Side-chain replacements in an antibody Fv designed against a gamma-glutamylcyclotransferase family protein

The starting design was an antibody Fv that rested on helices, loops and part of a strand of a gamma-glutamylcyclotransferase family protein from Calditerrivibrio nitroreducens, using all three heavy-chain CDR loops and two from the light chain. All structures and effects on binding were computed, and none was tested experimentally.

Target sequence: MKGALDTVEETKEKIFVYGTLKKGKQFNYLLSKAKFIGDAETVERYSLYFDGIPYLVKSDEVSYVKGEVYDIDSEMLKMIDAFEDHPNYYVREKIKVKLTGGDILSVWAYFFPEKRGKLIETGEY

Starting design: VH: QVQLQQSGPEDVKPGASVKISCKASGYNSDMDYYFWNWVKQSPGKGLEWLAHIFSGIKPFYNPSLKSRATLTVDKSSSTVYLELRSLTSEDSSVYYCARDNLKKPEGPENYWGQGTTVTVSS VL: DIVMTQTPSSLPVSLGDQASISCRSSQSLSSYEGVNFLEWYLQKPGQSPKLLIYKASNRFSGVPDRFSGSGSGTDFTLKISRVEAEDLGIYYCFQTVSPPYTFGAGTKLELK

Folding the sequences together gives this model.
Amino acid sequence: MKGALDTVEETKEKIFVYGTLKKGKQFNYLLSKAKFIGDAETVERYSLYFDGIPYLVKSDEVSYVKGEVYDIDSEMLKMIDAFEDHPNYYVREKIKVKLTGGDILSVWAYFFPEKRGKLIETGEY
Amino acid sequence: QVQLQQSGPEDVKPGASVKISCKASGYNSDMDYYFWNWVKQSPGKGLEWLAHIFSGIKPFYNPSLKSRATLTVDKSSSTVYLELRSLTSEDSSVYYCARDNLKKPEGPENYWGQGTTVTVSS
Amino acid sequence: DIVMTQTPSSLPVSLGDQASISCRSSQSLSSYEGVNFLEWYLQKPGQSPKLLIYKASNRFSGVPDRFSGSGSGTDFTLKISRVEAEDLGIYYCFQTVSPPYTFGAGTKLELK
Repeated sequence: MKGALDTVEETKEKIFVYGTLKKGKQFNYLLSKAKFIGDAETVERYSLYFDGIPYLVKSDEVSYVKGEVYDIDSEMLKMIDAFEDHPNYYVREKIKVKLTGGDILSVWAYFFPEKRGKLIETGEY
Repeated sequence: QVQLQQSGPEDVKPGASVKISCKASGYNSDMDYYFWNWVKQSPGKGLEWLAHIFSGIKPFYNPSLKSRATLTVDKSSSTVYLELRSLTSEDSSVYYCARDNLKKPEGPENYWGQGTTVTVSS
Repeated sequence: DIVMTQTPSSLPVSLGDQASISCRSSQSLSSYEGVNFLEWYLQKPGQSPKLLIYKASNRFSGVPDRFSGSGSGTDFTLKISRVEAEDLGIYYCFQTVSPPYTFGAGTKLELK
């Protein structure tokens, strides 16, 4: 009998982090068990705002946002969803990012529905 | 408002373990969206931040604990625990729990437990 | 670890005096856009610490306006414009930039 244990729970996910979860930032330790894949920037332009923490917003296409990609499992995705208060605060969506080496990946990123605070014109927090 | 109620005083011998509790009650006592901190105060040494835990997962421990501490959360009882092992007289202190929302910038919190005195004596 | 250095360790005052407490950090407490992750606490005898100032200069709800915080980067100051008896106790600065988070050693505000 083919088991339900072949399910999505063991499927690896990729996350793009652009804020307080980045290396050297306040909450990077939450990713200590995750595999770092590399530095990346978004393929499409978005806008990055700052009001105490950064807010990634789709509506203004200002910059290619710079960040980092990690491999995570479903348990870690659940924990990061709680950390981001998804979907009540940030809402995660799949986007394309380009690694420093040129590879393009489909990754989760956390968006805020409205601009908040001051624009980060460079796209880098 | 949230209130944090800690377990009572502990008198123990060197080498023992203690497990201190911190129970959250009142409005908005959900454990998942807050950082739960422990702070030590030794006589004459002021305050030392020990550790925090988020969402019952991913504690961070001050290296000064030398891997002798464990933070856990029981979400069903809204209680955070600090276990300290291999106690010495240097662990004789008052231990505070505190809640904060470091993640969100909307406003700080100022919820502290009343403190738990641990006395380690031979 | 970020080392937090408070001066003075003891500050004797008369009621009505202005008081000033310094806190220096071994590393910048600034984030992007100049937000400083520095807090001030007061601990009165027999009580838990109480938040006075967050983000270096913002008074917490209910804190009297005689308390003010200033500074940025590595240098911070807490001022009390007119000391009252209820202000006596031990003041701590505290950084939340990166764990392990660290307190200063404290400044005891006491009557002459």

Binder residues carry the prefix H: (heavy) or L: (light), target residues have none, and numbering is sequential along each chain. CDR-H1 and CDR-H2 covered a largely hydrophobic patch formed by Phe27, Tyr29, Met79, Ala82 and Phe83. CDR-H3 made salt bridges with Glu84, Asp85 and Arg116. CDR-L1 lay against Phe50, Ile120 and Tyr125, while CDR-L3 met Gln26 and Tyr29. Each mutant was built on and compared with the incumbent, the best design up to that point.

The first mutant was H:Lys104→Arg + H:Glu106→Asp. The lysine had paired with Asp85 and touched Tyr89, while the glutamate had paired with Arg116 and hydrogen-bonded to Tyr89. The modelled interaction hardly changed, and the starting design was kept. Both new residues preserved their salt bridges, as suited their unchanged charges, although the Tyr89 hydrogen bond and the bridge from H:Lys103 to Glu84 were lost.

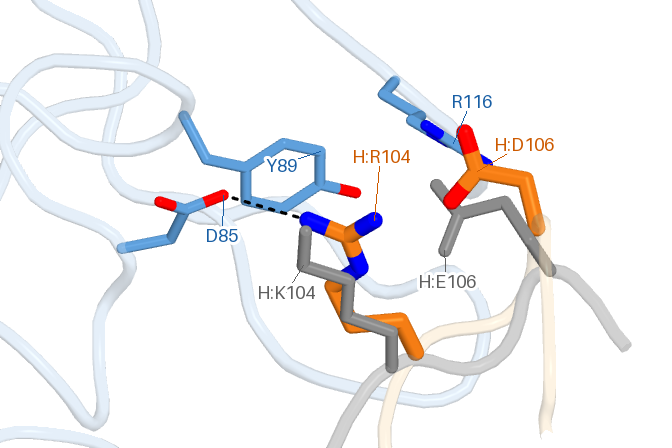
H:Lys104→Arg + H:Glu106→Asp near Asp85, Tyr89 and Arg116, with old side chains gray, new ones orange and target residues blue. Only one of the repeated predictions is pictured each time, with dashes for its possible hydrogen bonds; the description keeps to bonds found in a majority of the models.

H:Tyr33→Arg + H:Phe54→Tyr + H:Pro105→Val altered residues that had touched, respectively, Asp85, the Ala82 and Phe83 pair, and Ile53. The modelled interaction became far weaker. The mutant could not be placed reliably on the target, so contacts could not show which replacement was responsible.

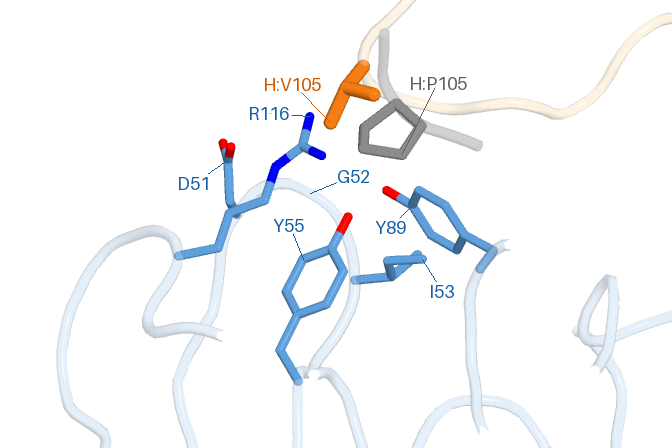
H:Pro105→Val near Ile53, Tyr55 and Tyr89.

In H:Lys104→Phe + H:Pro105→Phe, aromatic rings replaced the lysine beside Asp85 and Tyr89 and the proline on Ile53. A much weaker modelled interaction resulted, with no dependable binding geometry. Removing a charge and a backbone-constraining proline while adding bulk may have disturbed CDR-H3.

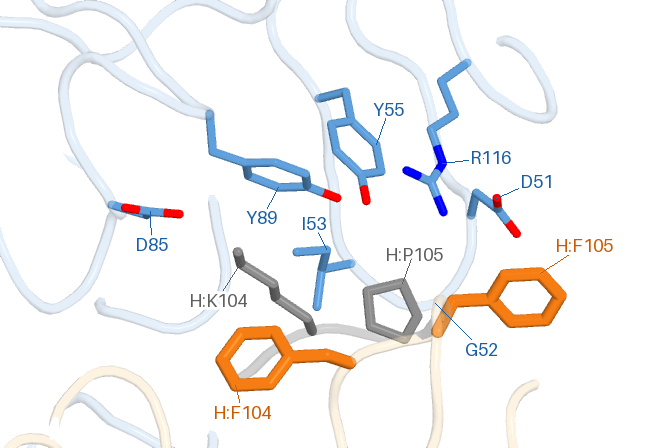
H:Lys104→Phe + H:Pro105→Phe, overlaid on the earlier design's pose, near Ile53, Asp85 and Tyr89.

H:Tyr33→His + H:Phe35→Ser changed the tyrosine on Asp85 and the phenylalanine against Phe27 and Phe83. This weakened the modelled interaction and left the pose uncertain. A small polar serine would plausibly cover two aromatic rings poorly, though its effect was not isolated.

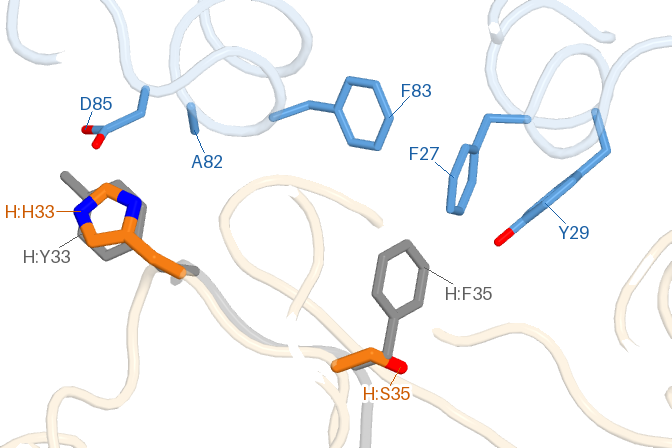
H:Tyr33→His + H:Phe35→Ser near Phe27, Phe83 and Asp85.

H:Lys103→Asn + H:Glu106→Ala replaced the lysine that met Phe83 and Glu84 and the glutamate that met Tyr89 and Arg116. The strength of the modelled interaction stayed about level, and the incumbent remained. H:Asn103 lay against Phe27 and Phe83 and hydrogen-bonded to the Phe83 backbone, whereas H:Ala106 found no lasting partner. Either the two lost salt bridges contributed little or the new contacts compensated.

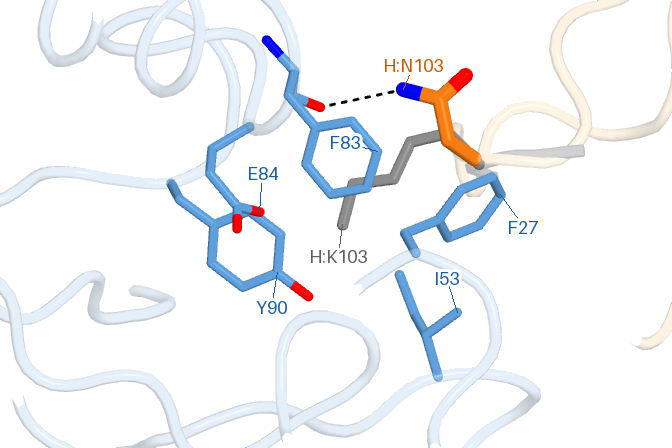
H:Lys103→Asn near Phe27, Phe83 and Glu84.

H:Pro59→Arg + L:Ser31→Asn involved two residues without persistent target contacts. It left the modelled interaction essentially unchanged and was not retained. H:Arg59 stayed unengaged, but L:Asn31 hydrogen-bonded to Tyr125, and neighbouring CDR-H2 residues gained contacts with Tyr29, Ser32 and Glu75. The departure of L:Tyr32 from Phe50 may have offset these additions.

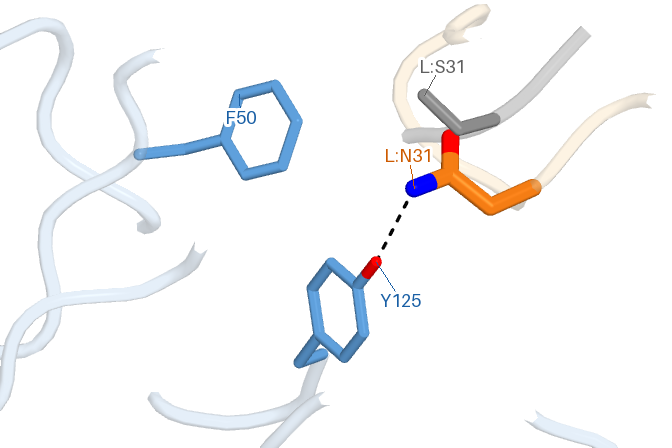
L:Ser31→Asn near Phe50 and Tyr125.

Next came H:Lys58→Phe + L:Ser31→Glu + L:Glu33→Asp. The lysine had only grazed Lys33, the serine had no regular partner, and the glutamate had rested on Phe50. The modelled interaction grew stronger, and this mutant became the incumbent. H:Phe58 took over the Met79 contact from H:Ile57. L:Glu31 lay along Lys25 and Gln26, hydrogen-bonding to the Gln26 backbone, and L:Asp33 kept Phe50 while forming a salt bridge with Lys118. An aromatic ring against methionine and acids near lysines could each have helped, but their contributions were not separable.

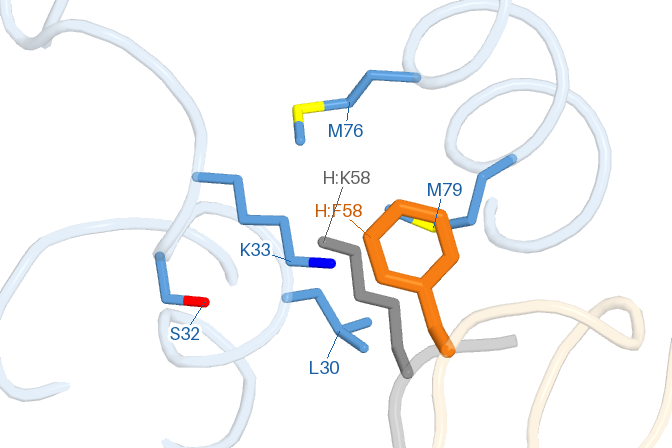
H:Lys58→Phe near Leu30, Lys33 and Met79.

H:Phe35→Ile + L:Tyr32→Ala removed one ring from Phe27 and Phe83 and another from Phe50, Ile120 and Tyr125. Relative to the new incumbent, the modelled interaction weakened. H:Ile35 held no stable contact, L:Ala32 merely brushed Lys25, and CDR-H3 lost its Asp85 salt bridge and the proline contact with Ile53. The smaller side chains probably left both hydrophobic patches less well covered, despite some new packing nearby.

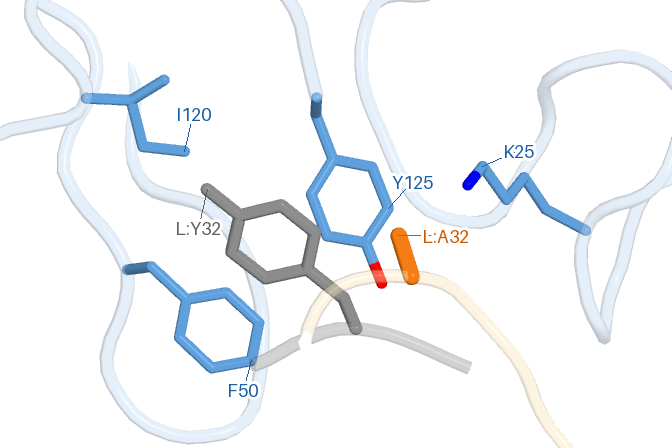
L:Tyr32→Ala near Lys25, Phe50, Ile120 and Tyr125.

In H:Ser55→Val + L:Tyr101→Glu, the serine had adjoined Met79, and the tyrosine had made glancing contact with Phe27 and Tyr29. No appreciable change in the modelled interaction followed, so neither replacement was kept. H:Val55 just reached Ala82 and L:Glu101 had no consistent partner, suggesting that both positions were peripheral in this design.

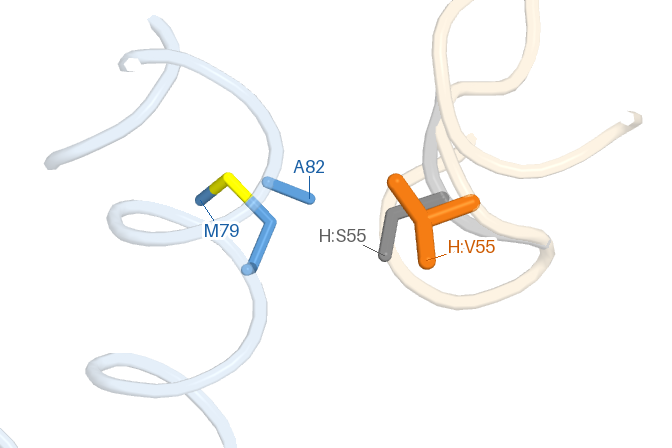
H:Ser55→Val near Met79 and Ala82.

L:Glu31→Asn + L:Val97→His exchanged the glutamate on Lys25 and Gln26 and a valine at the edge of Gln26. The modelled interaction came out weaker. L:Asn31 only skimmed Tyr125, L:His97 remained marginal to Gln26, and some packing elsewhere was lost, including L:Tyr32 on Phe50. Together with the earlier neutral mutant containing L:Asn31, this suggested that the reach or charge of glutamate mattered, although the histidine could also have contributed.

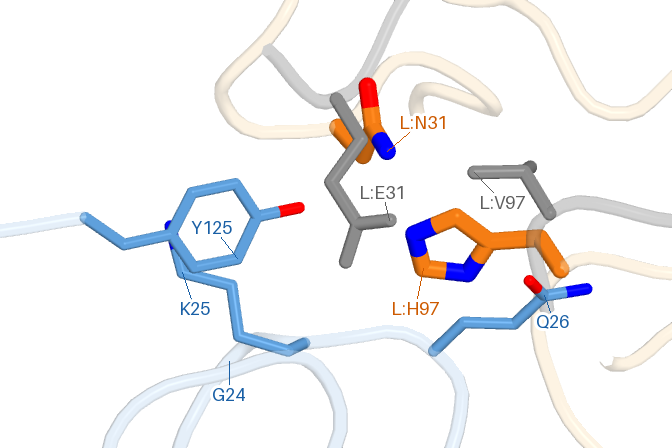
L:Glu31→Asn + L:Val97→His near Lys25, Gln26 and Tyr125.

H:Tyr33→Leu + L:Ser98→Arg replaced a tyrosine that now touched both Ala82 and Asp85, and a serine with no sustained contact. The pair strengthened the modelled interaction and was carried forward. H:Leu33 kept both partners, L:Arg98 acquired none, and H:Leu102 settled against Phe27. Leucine may have allowed a closer local fit, but the contacts did not clearly explain the gain.

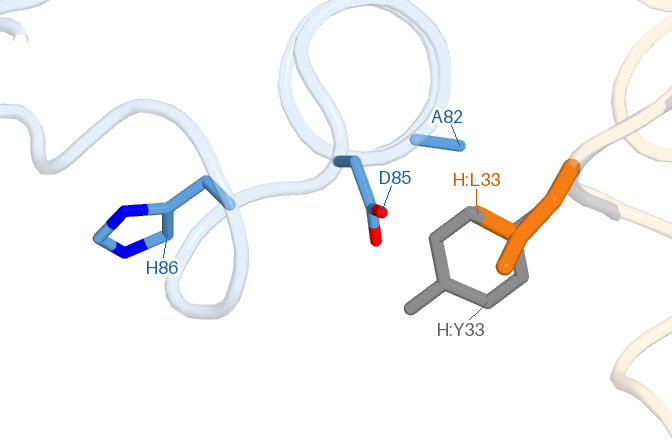
H:Tyr33→Leu near Ala82, Asp85 and His86.

H:Glu106→Tyr + L:Tyr32→Val changed the salt-bridge partner of Arg116 and the ring on Phe50, Ile120 and Tyr125. The modelled interaction was about as strong as before, and the incumbent stood. H:Tyr106 did not engage the target steadily, and L:Val32 retained only Tyr125. The Arg116 bridge again seemed dispensable. Tolerance of valine also hinted that the earlier loss with H:Phe35→Ile + L:Tyr32→Ala arose from the heavy-chain replacement, or from alanine being too small.

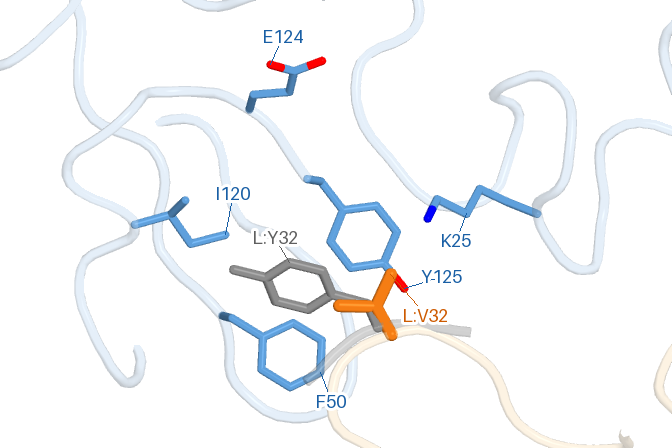
L:Tyr32→Val near Phe50, Ile120 and Tyr125.

In H:Asp32→Val + H:His52→Gln + H:Phe54→Ile, the aspartate had lightly touched Ala82, the histidine had packed against and hydrogen-bonded to Tyr29, and the phenylalanine had spanned Met79, Ala82 and Phe83. The modelled interaction weakened sharply. H:Val32 still only grazed Ala82, H:Gln52 kept the hydrogen bond without the packing, and H:Ile54 met Leu30 instead of its former partners. H:Leu33 also left Ala82, and L:Glu31 lost its hydrogen bond to Gln26. Removal of two flat rings from the hydrophobic patch was a likely cause.

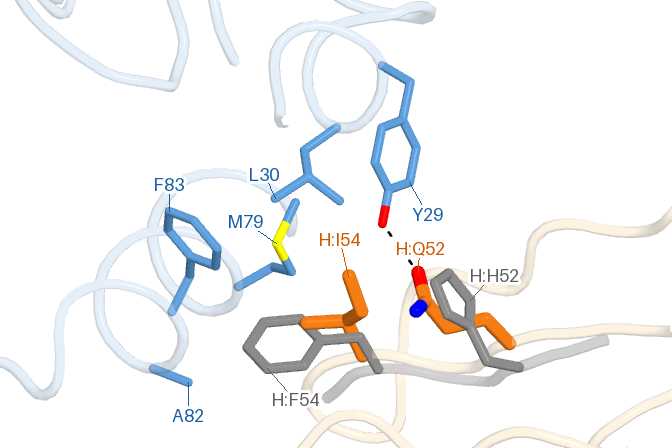
H:His52→Gln + H:Phe54→Ile near Tyr29, Leu30, Met79, Ala82 and Phe83.

L:Phe37→Leu + L:Val97→Leu altered two neighbours of Gln26, the first packed against it and the second scarcely in contact. A stronger modelled interaction made this mutant the incumbent. Both leucines met Gln26 much as their predecessors had, while H:Phe60 gained Leu30 and the L:Glu31 backbone hydrogen-bonded to Lys25. The benefit may therefore have been indirect, through a small change in how the Fv was seated.

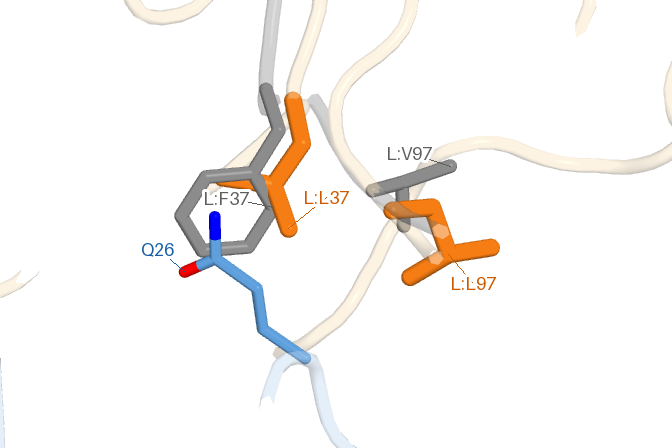
L:Phe37→Leu + L:Val97→Leu near Gln26.

This mutant was the best design overall, with a far stronger modelled interaction than the start and a confidently predicted interface. It carried H:Tyr33→Leu + H:Lys58→Phe + L:Ser31→Glu + L:Glu33→Asp + L:Phe37→Leu + L:Val97→Leu + L:Ser98→Arg.

Final design: VH: QVQLQQSGPEDVKPGASVKISCKASGYNSDMDLYFWNWVKQSPGKGLEWLAHIFSGIFPFYNPSLKSRATLTVDKSSSTVYLELRSLTSEDSSVYYCARDNLKKPEGPENYWGQGTTVTVSS VL: DIVMTQTPSSLPVSLGDQASISCRSSQSLSEYDGVNLLEWYLQKPGQSPKLLIYKASNRFSGVPDRFSGSGSGTDFTLKISRVEAEDLGIYYCFQTLRPPYTFGAGTKLELK

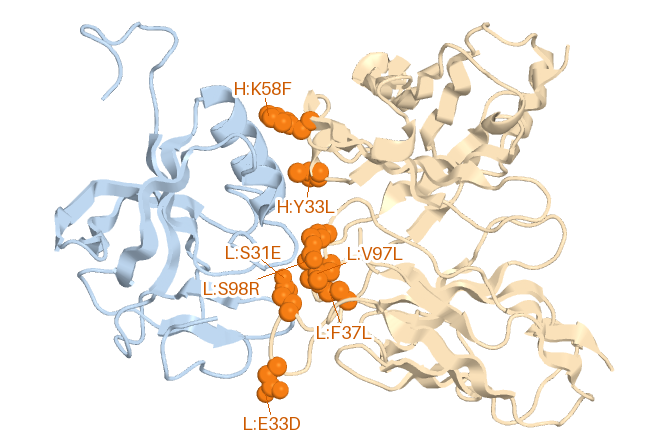
The whole final complex, with the target pale blue, the binder pale orange and side chains that differ from the start as orange spheres.

The predictions favored broad nonpolar coverage of the target's Phe27, Tyr29, Met79, Ala82 and Phe83, supplied by the rings of H:Phe35, H:His52, H:Phe54 and H:Phe58 together with H:Leu33. In the light chain they favored the long acidic L:Glu31 beside Lys25 and Gln26, leucines at L:37 and L:97 near Gln26, and tyrosine or valine at L:32 against Tyr125. Since replacements were always combined, these individual preferences remained inferences. The salt bridges to Glu84 and Arg116 appeared negotiable, whereas a positive residue at H:104 facing Asp85 and H:Pro105 on Ile53 seemed worth keeping. The predictions argued against shrinking the heavy-chain rings at H:35, H:52 and H:54, placing arginine or histidine at H:33, and introducing bulky aromatics at H:104 and H:105 together.